The target is 17384_t:CDS:1, a protein from the fungus Funneliformis, or possibly one domain of it. The site joins a largely helical surface to a nearby loop, and the binder is a nanobody of 121 residues.

Target sequence: MSIFDLKDDNLIKEFMQGEGRTLRKPYVELSHRIPKFSSKQICHRWNINLTLAVITNGPFTQEEKDFIYQWVNKNTKASDKIKWSHCQTAMEKKFNKFRAINRIQGMLAHSS

Starting nanobody: QVQLQESGGGLVQPGGSLRLSCAASGRTISNLDASWFRQAPGKEREFVATATGSGGDTFYADSVQGRFTVSRDNAKNTVYLQMNSLKPEDTAVYYCAIIDRRGYSGLTAYWGQGTQVTVSS

The predicted pose of the binder on its target:
């Protein structure tokens, strides 16, 4: 029994964000590239396990970046930990986009 | 530009049923993947179900397989989630997401504001 590993998942995610975007049957093409899995297995993996990560991990817009910096500066007292779940909720309300907490945290750390 | 409005949530006893609706405006969604996600307090948002835009395939999380059914009414530009045999573990805010795989910057997702489902005796 074949199990999807990180390499398999990354290939699927990369394909679905690139070449696969314009194909009607991207899972069939993927099954030729990773033949240990059927197109049905790949379709299940993508839709159930991978889609959310892809749609929440795309690049932040400058408006989103500015909002995070301003929110943290305005809403975090000097001795307090950042309330990331509150920042996430505020971003979702502002932009109508869902971003995972670790993605928001990573953006702030990366841009220093 | 797509705006989504979820409705149909509420309080229901275990074993009961609810039907959620996700009405889209600003764009026809019949060719776009339509997914339901849910987020319980203190937990990460998780996948529930999807109806693909091409081919009409449906997929479900293991925890809801056989109890939930996703469907579309293209004439109303609306996606539904029929939830049967509800359990306390199904308590969450349910979100509709419309996923465009052919957007300019790759995959683009549009999210609704969510509707609360509470399953409690």
């Amino acid at each position: 029994m074949s199990i999807f590993d990180l390499k398999d998942d990354n290939l699927i995610k990369e394909f679905m964000q690139g070449e696969g975007r314009t194909l009607r049957k991207p899972y069939v093409e993927l099954s030729h590239r990773i033949p240990k899995f059927s197109s049905k297995q790949i379709c299940h993996r993508w839709n159930i396990n991978l889609t959310l990560a892809v749609i929440t991990n795309g690049p932040f817009t400058q408006e989103e970046k500015d909002f995070i910096y301003q929110w943290v500066n305005k809403n975090t007292k000097a001795s307090d930990k950042i309330k990331w779940s509150h920042c996430q909720t505020a971003m979702e309300k502002k932009f109508n986009k869902f971003r995972a907490i670790n993605r928001i945290q990573g953006m702030l750390a990366h841009s220093s | 530009q797509v705006q989504l409005q979820e409705s149909g949530g509420g309080l229901v006893q275990p074993g009961g049923s609810l039907r959620l609706s996700c009405a889209a405006s600003g764009r026809t969604i019949s060719n776009l993947d339509a997914s339901w996600f849910r987020q319980a307090p203190g937990k990460e948002r998780e996948f529930v179900a999807t109806a693909t835009g091409s081919g009409g395939d449906t997929f479900y999380a293991d925890s809801v397989q056989g109890r939930f059914t996703v469907s579309r009414d293209n004439a109303k530009n609306t996606v539904y989630l029929q939830m049967n045999s509800l359990k306390p573990e199904d308590t969450a805010v349910y979100y509709c997401a419309i996923i465009d795989r052919r957007g300019y910057s790759g995959l683009t997702a549009y999210w609704g504001q969510g509707t609360q489902v509470t399953v409690s005796s």

All structures here are computed, and every effect on binding is judged from those predictions, without measurement. Residues are numbered sequentially along each chain, not by an antibody scheme. Each step mutates the running best, initially the starting nanobody, and is compared with it.

What happens with tryptophan in place of the binder's Phe59, in CDR2, and methionine in place of Gly106, in CDR3? The predicted effect is negative, and the pair is dropped. Phe59 rests against the target's Cys43 and Asn47, while Gly106 grazes target Arg21. The variant cannot be placed reliably, so neither larger side chain can be singled out.

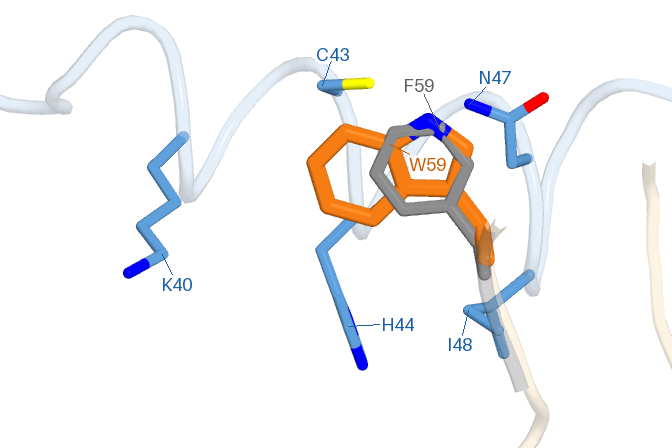
Tryptophan (orange) in place of Phe59 (gray), with target residues including Cys43, His44 and Asn47 in blue. Throughout, dashed lines are the polar contacts of just the one model drawn; some don't hold up in repeat predictions, and the text doesn't count them.

How does leucine in place of Phe59 fare? It is predicted to boost binding and gives a new running best. Leucine keeps the contacts with target Cys43 and Asn47 and adds His44, although binder Ile99 loosens its hold on target Ile55. A branched aliphatic group may fit this helix face better than a flat ring.

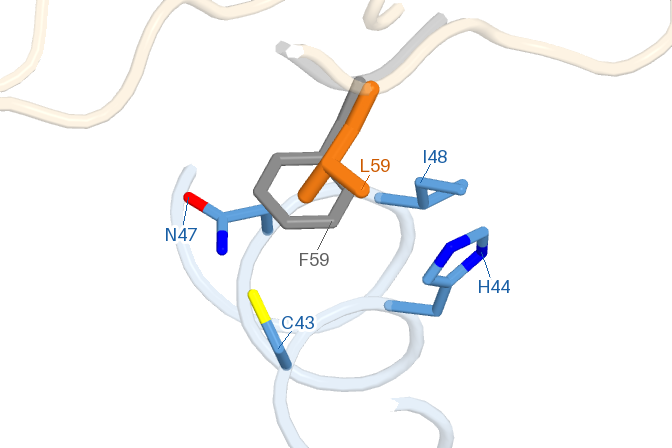
Leucine in place of Phe59, beside target Cys43, His44, Asn47 and Ile48.

What about serine in place of Thr52, in CDR2, with tryptophan in place of Gly106? The pair is predicted to be tolerated, leaving the running best unchanged. Position 52 loses a faint contact with target Asn47, while tryptophan reaches target Gly58 and Pro59. Binder Tyr104 takes over from Arg101 in making a backbone hydrogen bond to target Arg21. Gains and losses appear to cancel.

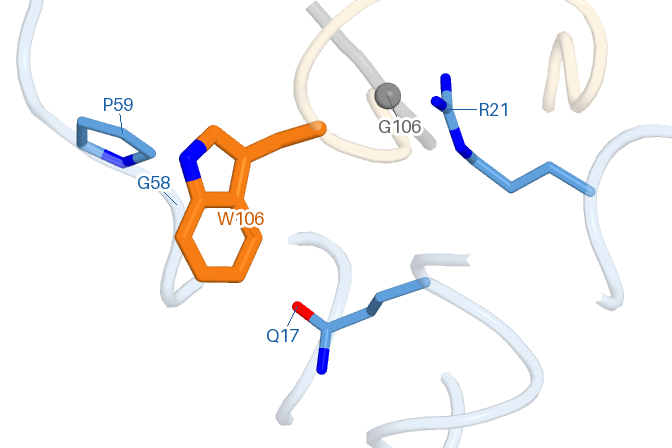
Tryptophan in place of Gly106, with target Gln17, Arg21, Gly58 and Pro59.

And glutamine in place of Gly106? The predicted effect is neutral, and glycine stays. Glutamine only brushes target Arg21, Gly58 and Pro59, and the same hydrogen bond passes from binder Arg101 to Tyr104. There seems to be room here, but little to gain by filling it.

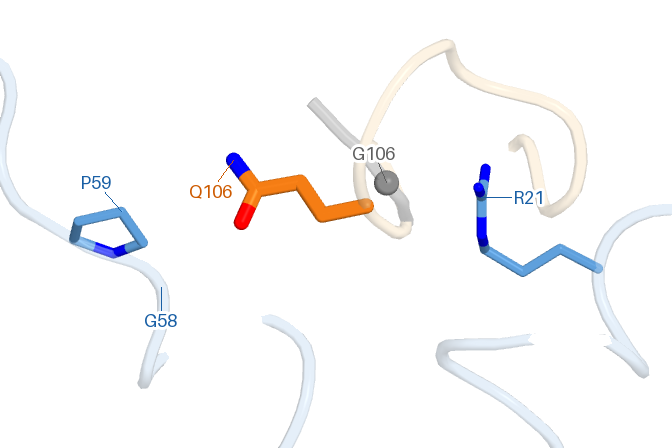
Glutamine in place of Gly106, near target Arg21, Gly58 and Pro59.

What does proline in place of Ile99, in CDR3, do? It is predicted to be severely damaging and is discarded. Isoleucine lightly touches target Thr51 and Ile55, whereas the variant has no dependable pose. Proline lacks a backbone amide hydrogen and restricts the chain, so it may distort the base of CDR3.

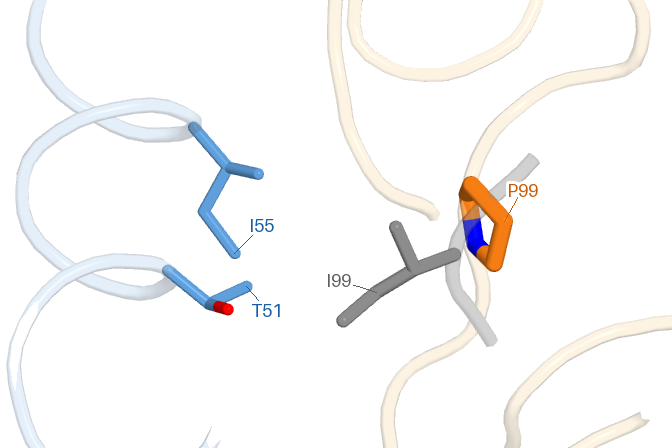
Proline in place of Ile99, laid onto the earlier design's pose, with target Thr51 and Ile55.

How about tryptophan in place of Ala109, also in CDR3? This mutation is predicted to diminish binding sharply, so alanine stays. Its methyl group sits against target Ile55, and with tryptophan the model settles on no trustworthy complex. The space probably cannot hold a large ring.

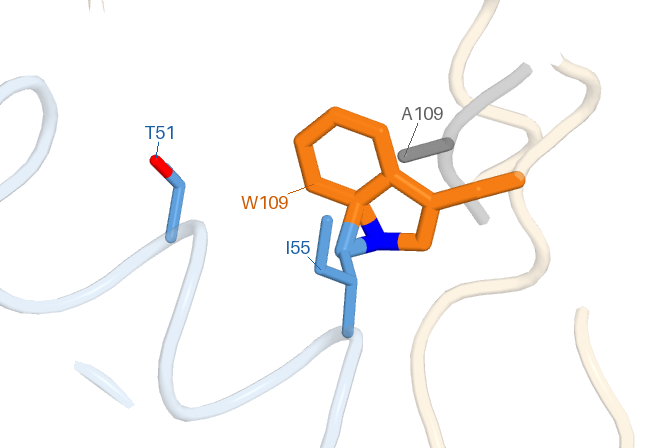
Tryptophan in place of Ala109, beside target Thr51 and Ile55.

What follows from lysine in place of CDR3's Arg101? It is predicted to be tolerated, with no gain to carry forward. Lysine keeps the backbone hydrogen bond to target Arg21 but loses arginine's contact with target Met16. Binder Thr50 and Trp111 also shed contacts. Another long, positive side chain seems adequate.

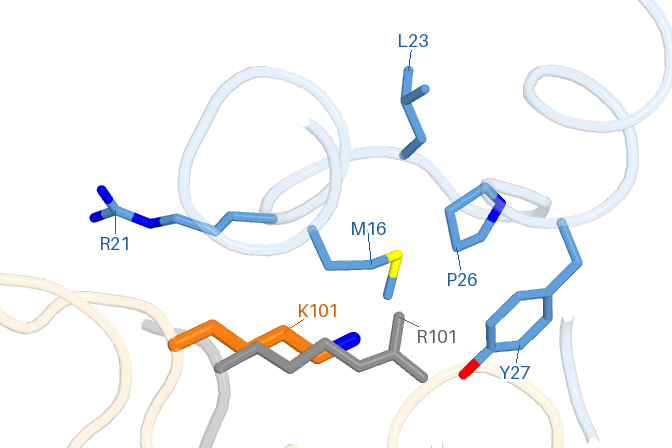
Lysine in place of Arg101, with target Met16, Arg21, Leu23 and Pro26.

What comes of proline in place of Ser105, midway along CDR3? The variant outperforms in silico and becomes the running best. Serine has no lasting target contact, and proline merely skims target Gln17. Elsewhere, binder framework residue Glu44 now meets target Ala100 and hydrogen-bonds to the backbone of Ile101 and Asn102, while binder Arg101 and Gly103 lose their backbone bonds to target Arg21. Proline may act indirectly, stiffening the loop and shifting how the nanobody sits.

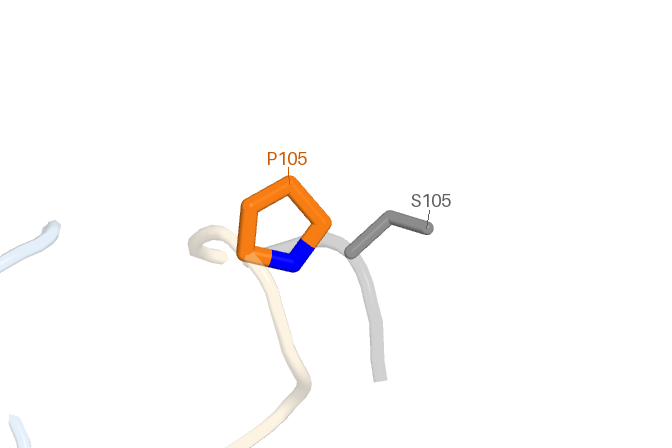
Proline in place of Ser105, with no target residue close enough to be drawn.

What about tyrosine in place of Leu59 with asparagine in place of CDR3's Tyr104? The predicted effect is strongly negative, and neither is kept. Tyrosine at 59 contacts target Tyr27 and Cys43, giving up His44 and Asn47, while position 104 loses its light touch on target Arg21. The altered contacts suggest a displaced binder, though either mutation could be responsible.

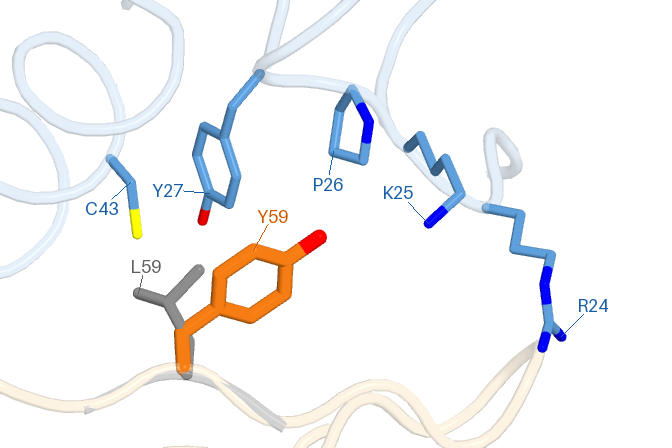
Tyrosine in place of Leu59, with the old binder laid onto the new pose, near target Arg24, Pro26, Tyr27 and Cys43.

How does serine in place of Thr50, in CDR2, compare? It performs about equally in silico, and threonine is retained. Removing the methyl group loses the contact with target Asn47, and binder Leu59 slips off target Cys43. These contacts appear dispensable.

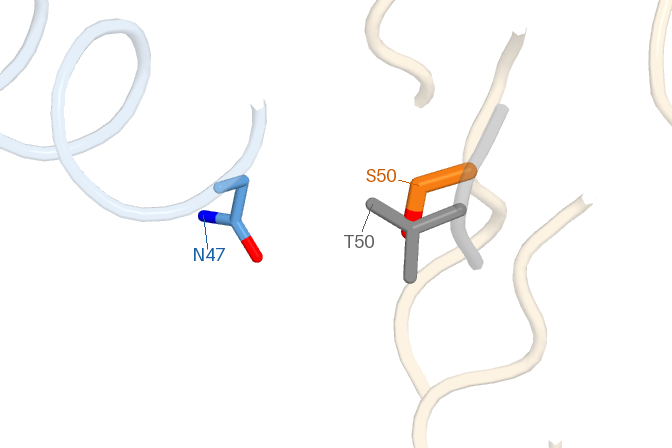
Serine in place of Thr50, near target Asn47.

What happens with asparagine in place of Gly106 and methionine in place of Ala109? Together they are predicted to be highly damaging and are set aside. Glycine's faint contacts with target Gln17 and Arg21, and alanine's with Ile55, give way to an uncertain pose. Crowding at 109 would agree with the tryptophan result there, but this step does not isolate it.

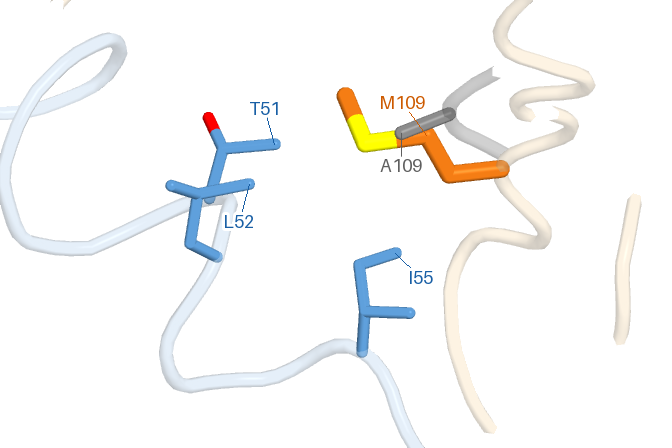
Methionine in place of Ala109, with target Thr51, Leu52 and Ile55.

And alanine in place of Leu59 with leucine in place of CDR3's Gly103? The variant underperforms in silico and is not adopted. Alanine loses target Cys43 and His44 and scarcely reaches Asn47. Leucine at 103 finds no stable partner, where glycine grazes target Arg21. Lost packing and reduced loop freedom are both plausible causes.

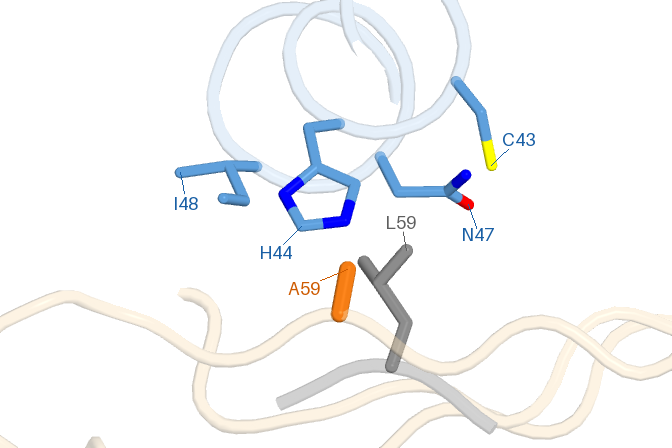
Alanine in place of Leu59, facing target Cys43, His44, Asn47 and Ile48.

What do glycine in place of CDR2's Ser54 and glycine in place of Pro105 do? They are predicted to diminish binding greatly, so the running best stands. Light contacts with target Arg24 and Gln17, respectively, disappear, while binder Gly103 regains its bond to target Arg21. Such small changes hardly explain the drop; added loop flexibility might.

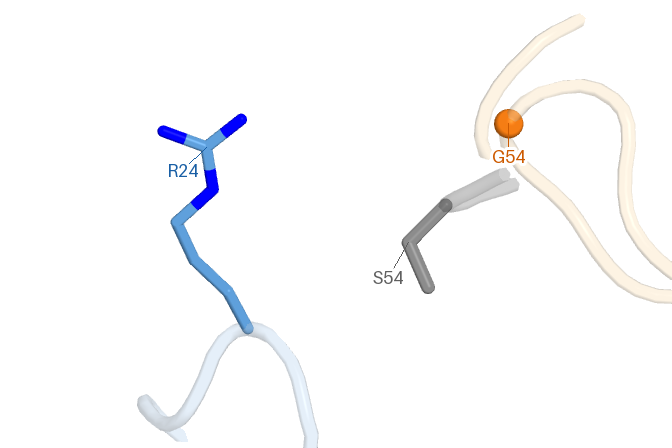
Glycine in place of Ser54, near target Arg24.

How do isoleucine in place of Thr50 and histidine in place of CDR3's Arg102 fare? Their predicted effect is negative, and both are dropped. Isoleucine still meets target Asn47. Arg102 bonds through its own backbone to target Arg21, whereas histidine bonds to that residue's backbone. Binder Glu44 loses target Ala100, but the contacts do not reveal which mutation matters.

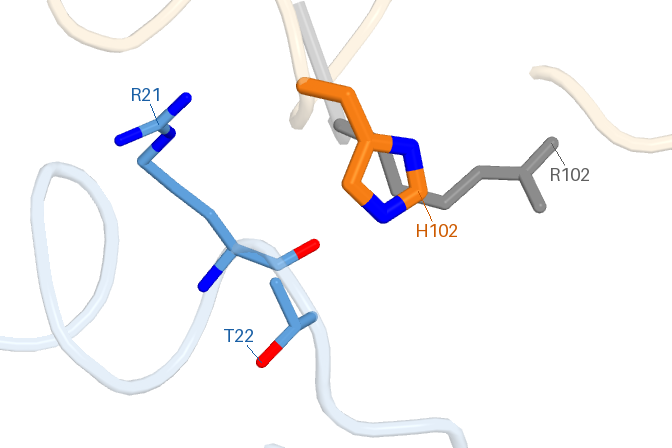
Histidine in place of Arg102, with target Arg21 and Thr22.

What about glutamate in place of Arg102? It is predicted to be damaging, so arginine remains. Glutamate lies against target Thr22, and the backbone hydrogen bond to target Arg21 is gone. Reversing the charge might look attractive beside a target arginine, yet no salt bridge forms.

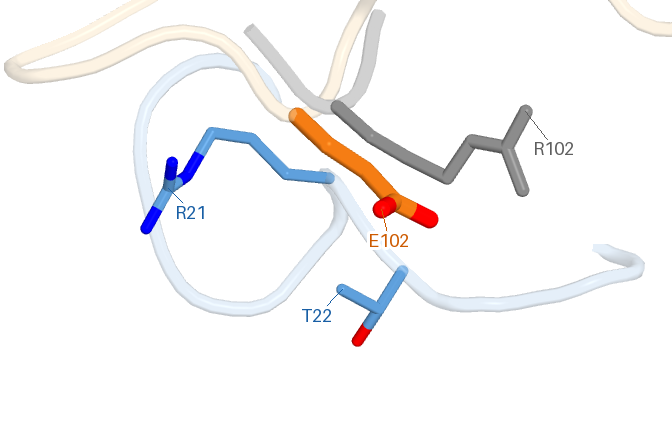
Glutamate in place of Arg102, with target Arg21 and Thr22.

What results from threonine in place of Arg101? The mutation is predicted to diminish binding and is not kept. In the running best, arginine hydrogen-bonds to the backbone of target Gly20. Threonine only grazes target Arg21, and binder Arg102 loses its bond to that residue. Given the tolerance for lysine, length or positive charge probably matters here.

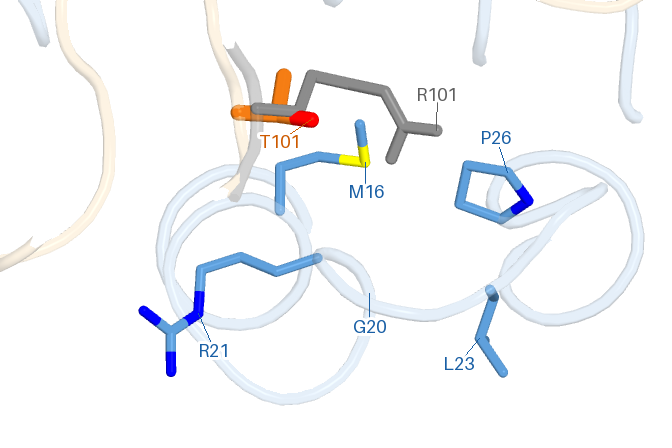
Threonine in place of Arg101, with target Met16, Gly20, Arg21 and Leu23.

How does tryptophan in place of Gly103 perform? It underperforms in silico, and glycine stays. A faint contact with target Arg21 becomes a backbone hydrogen bond, and binder Leu107 gains target Ile55, so the contacts do not explain the loss. The loop may prefer glycine's conformational freedom.

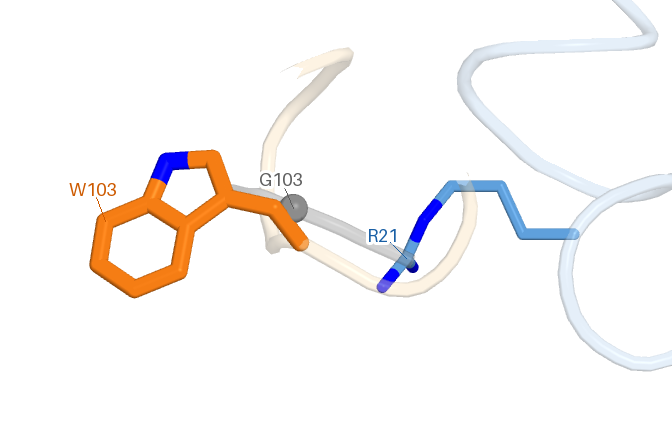
Tryptophan in place of Gly103, beside target Arg21.

And leucine in place of Thr50? The predicted effect is negative, leaving the running best as it is. Leucine still touches target Asn47, and binder Gly42 gains a backbone bond to target Ser85, but binder Glu44 loses its hold on target Ala100, Ile101 and Asn102. Extra bulk may tilt the framework away from that patch.

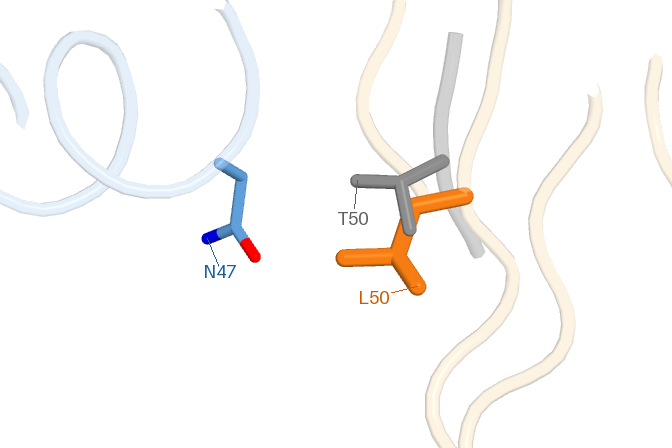
Leucine in place of Thr50, beside target Asn47.

What happens with asparagine in place of CDR1's Asp33 and isoleucine in place of Thr52? The pair is predicted to be advantageous and becomes the running best. Neither original residue has a persistent target contact. Asn33 now hydrogen-bonds to target Asn47, Ile52 brushes target Cys43 and Asn47, and binder Ile99 settles against target Thr51. Unlike a charged aspartate, an amide can donate as well as accept hydrogen bonds, which may suit Asn47, but the credit belongs to the pair.

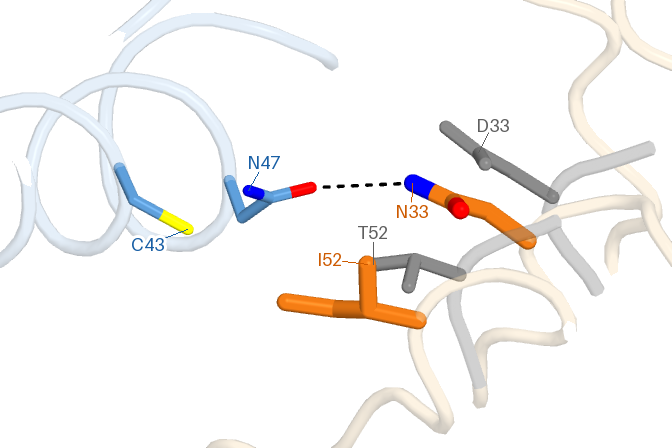
Asparagine in place of Asp33 and isoleucine in place of Thr52, with target Cys43 and Asn47.

The overall best design carries Asn33, Ile52, Leu59 and Pro105. It far outperforms the starting nanobody in silico, and its interface is predicted with confidence.

Final nanobody: QVQLQESGGGLVQPGGSLRLSCAASGRTISNLNASWFRQAPGKEREFVATAIGSGGDTLYADSVQGRFTVSRDNAKNTVYLQMNSLKPEDTAVYYCAIIDRRGYPGLTAYWGQGTQVTVSS

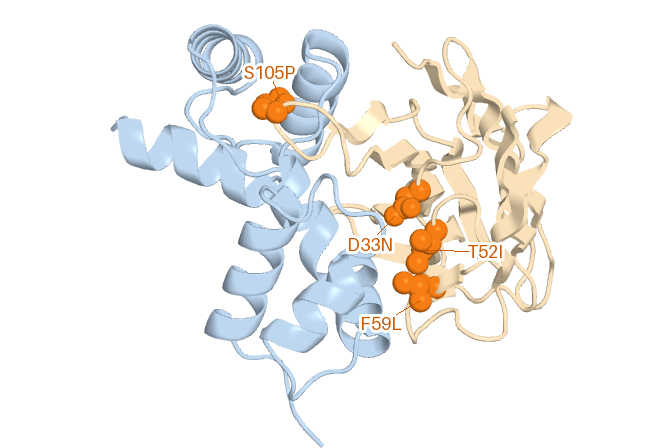
The whole final complex, with the target pale blue, the binder pale orange and the side chains that differ from the start as orange spheres.

What does this target want from a binder? The predictions favor a hydrophobic core over the target's Trp46, Ile48, Thr51, Leu52, Val54, Ile55 and Phe98, supplied by the binder's Phe37, Phe47, Ile99, Leu107, Ala109 and Trp111. At its edge, binder Arg45 forms a salt bridge with target Glu92, binder Gln39 bonds to target Gln88, and binder Glu44 bonds to the backbone of target Ile101 and Asn102. Most of these binder positions are never varied, so their roles rest on modelled contacts alone.

Around target Cys43, His44 and Asn47, the predictions favor a medium aliphatic side chain at binder position 59, a small one at 50, and Asn33 together with Ile52. For the target loop from Gly20 to Leu23, they favor a long, positive residue at binder position 101, arginine at 102, glycine at 103 and proline at 105. Position 106 can accept larger residues, without predicted benefit.

The predictions disfavor proline at binder position 99, bulk at 50, 103 or 109, threonine at 101 and glutamate at 102. Aromatic rings at 59 also look less suitable, although only phenylalanine is compared with leucine in isolation.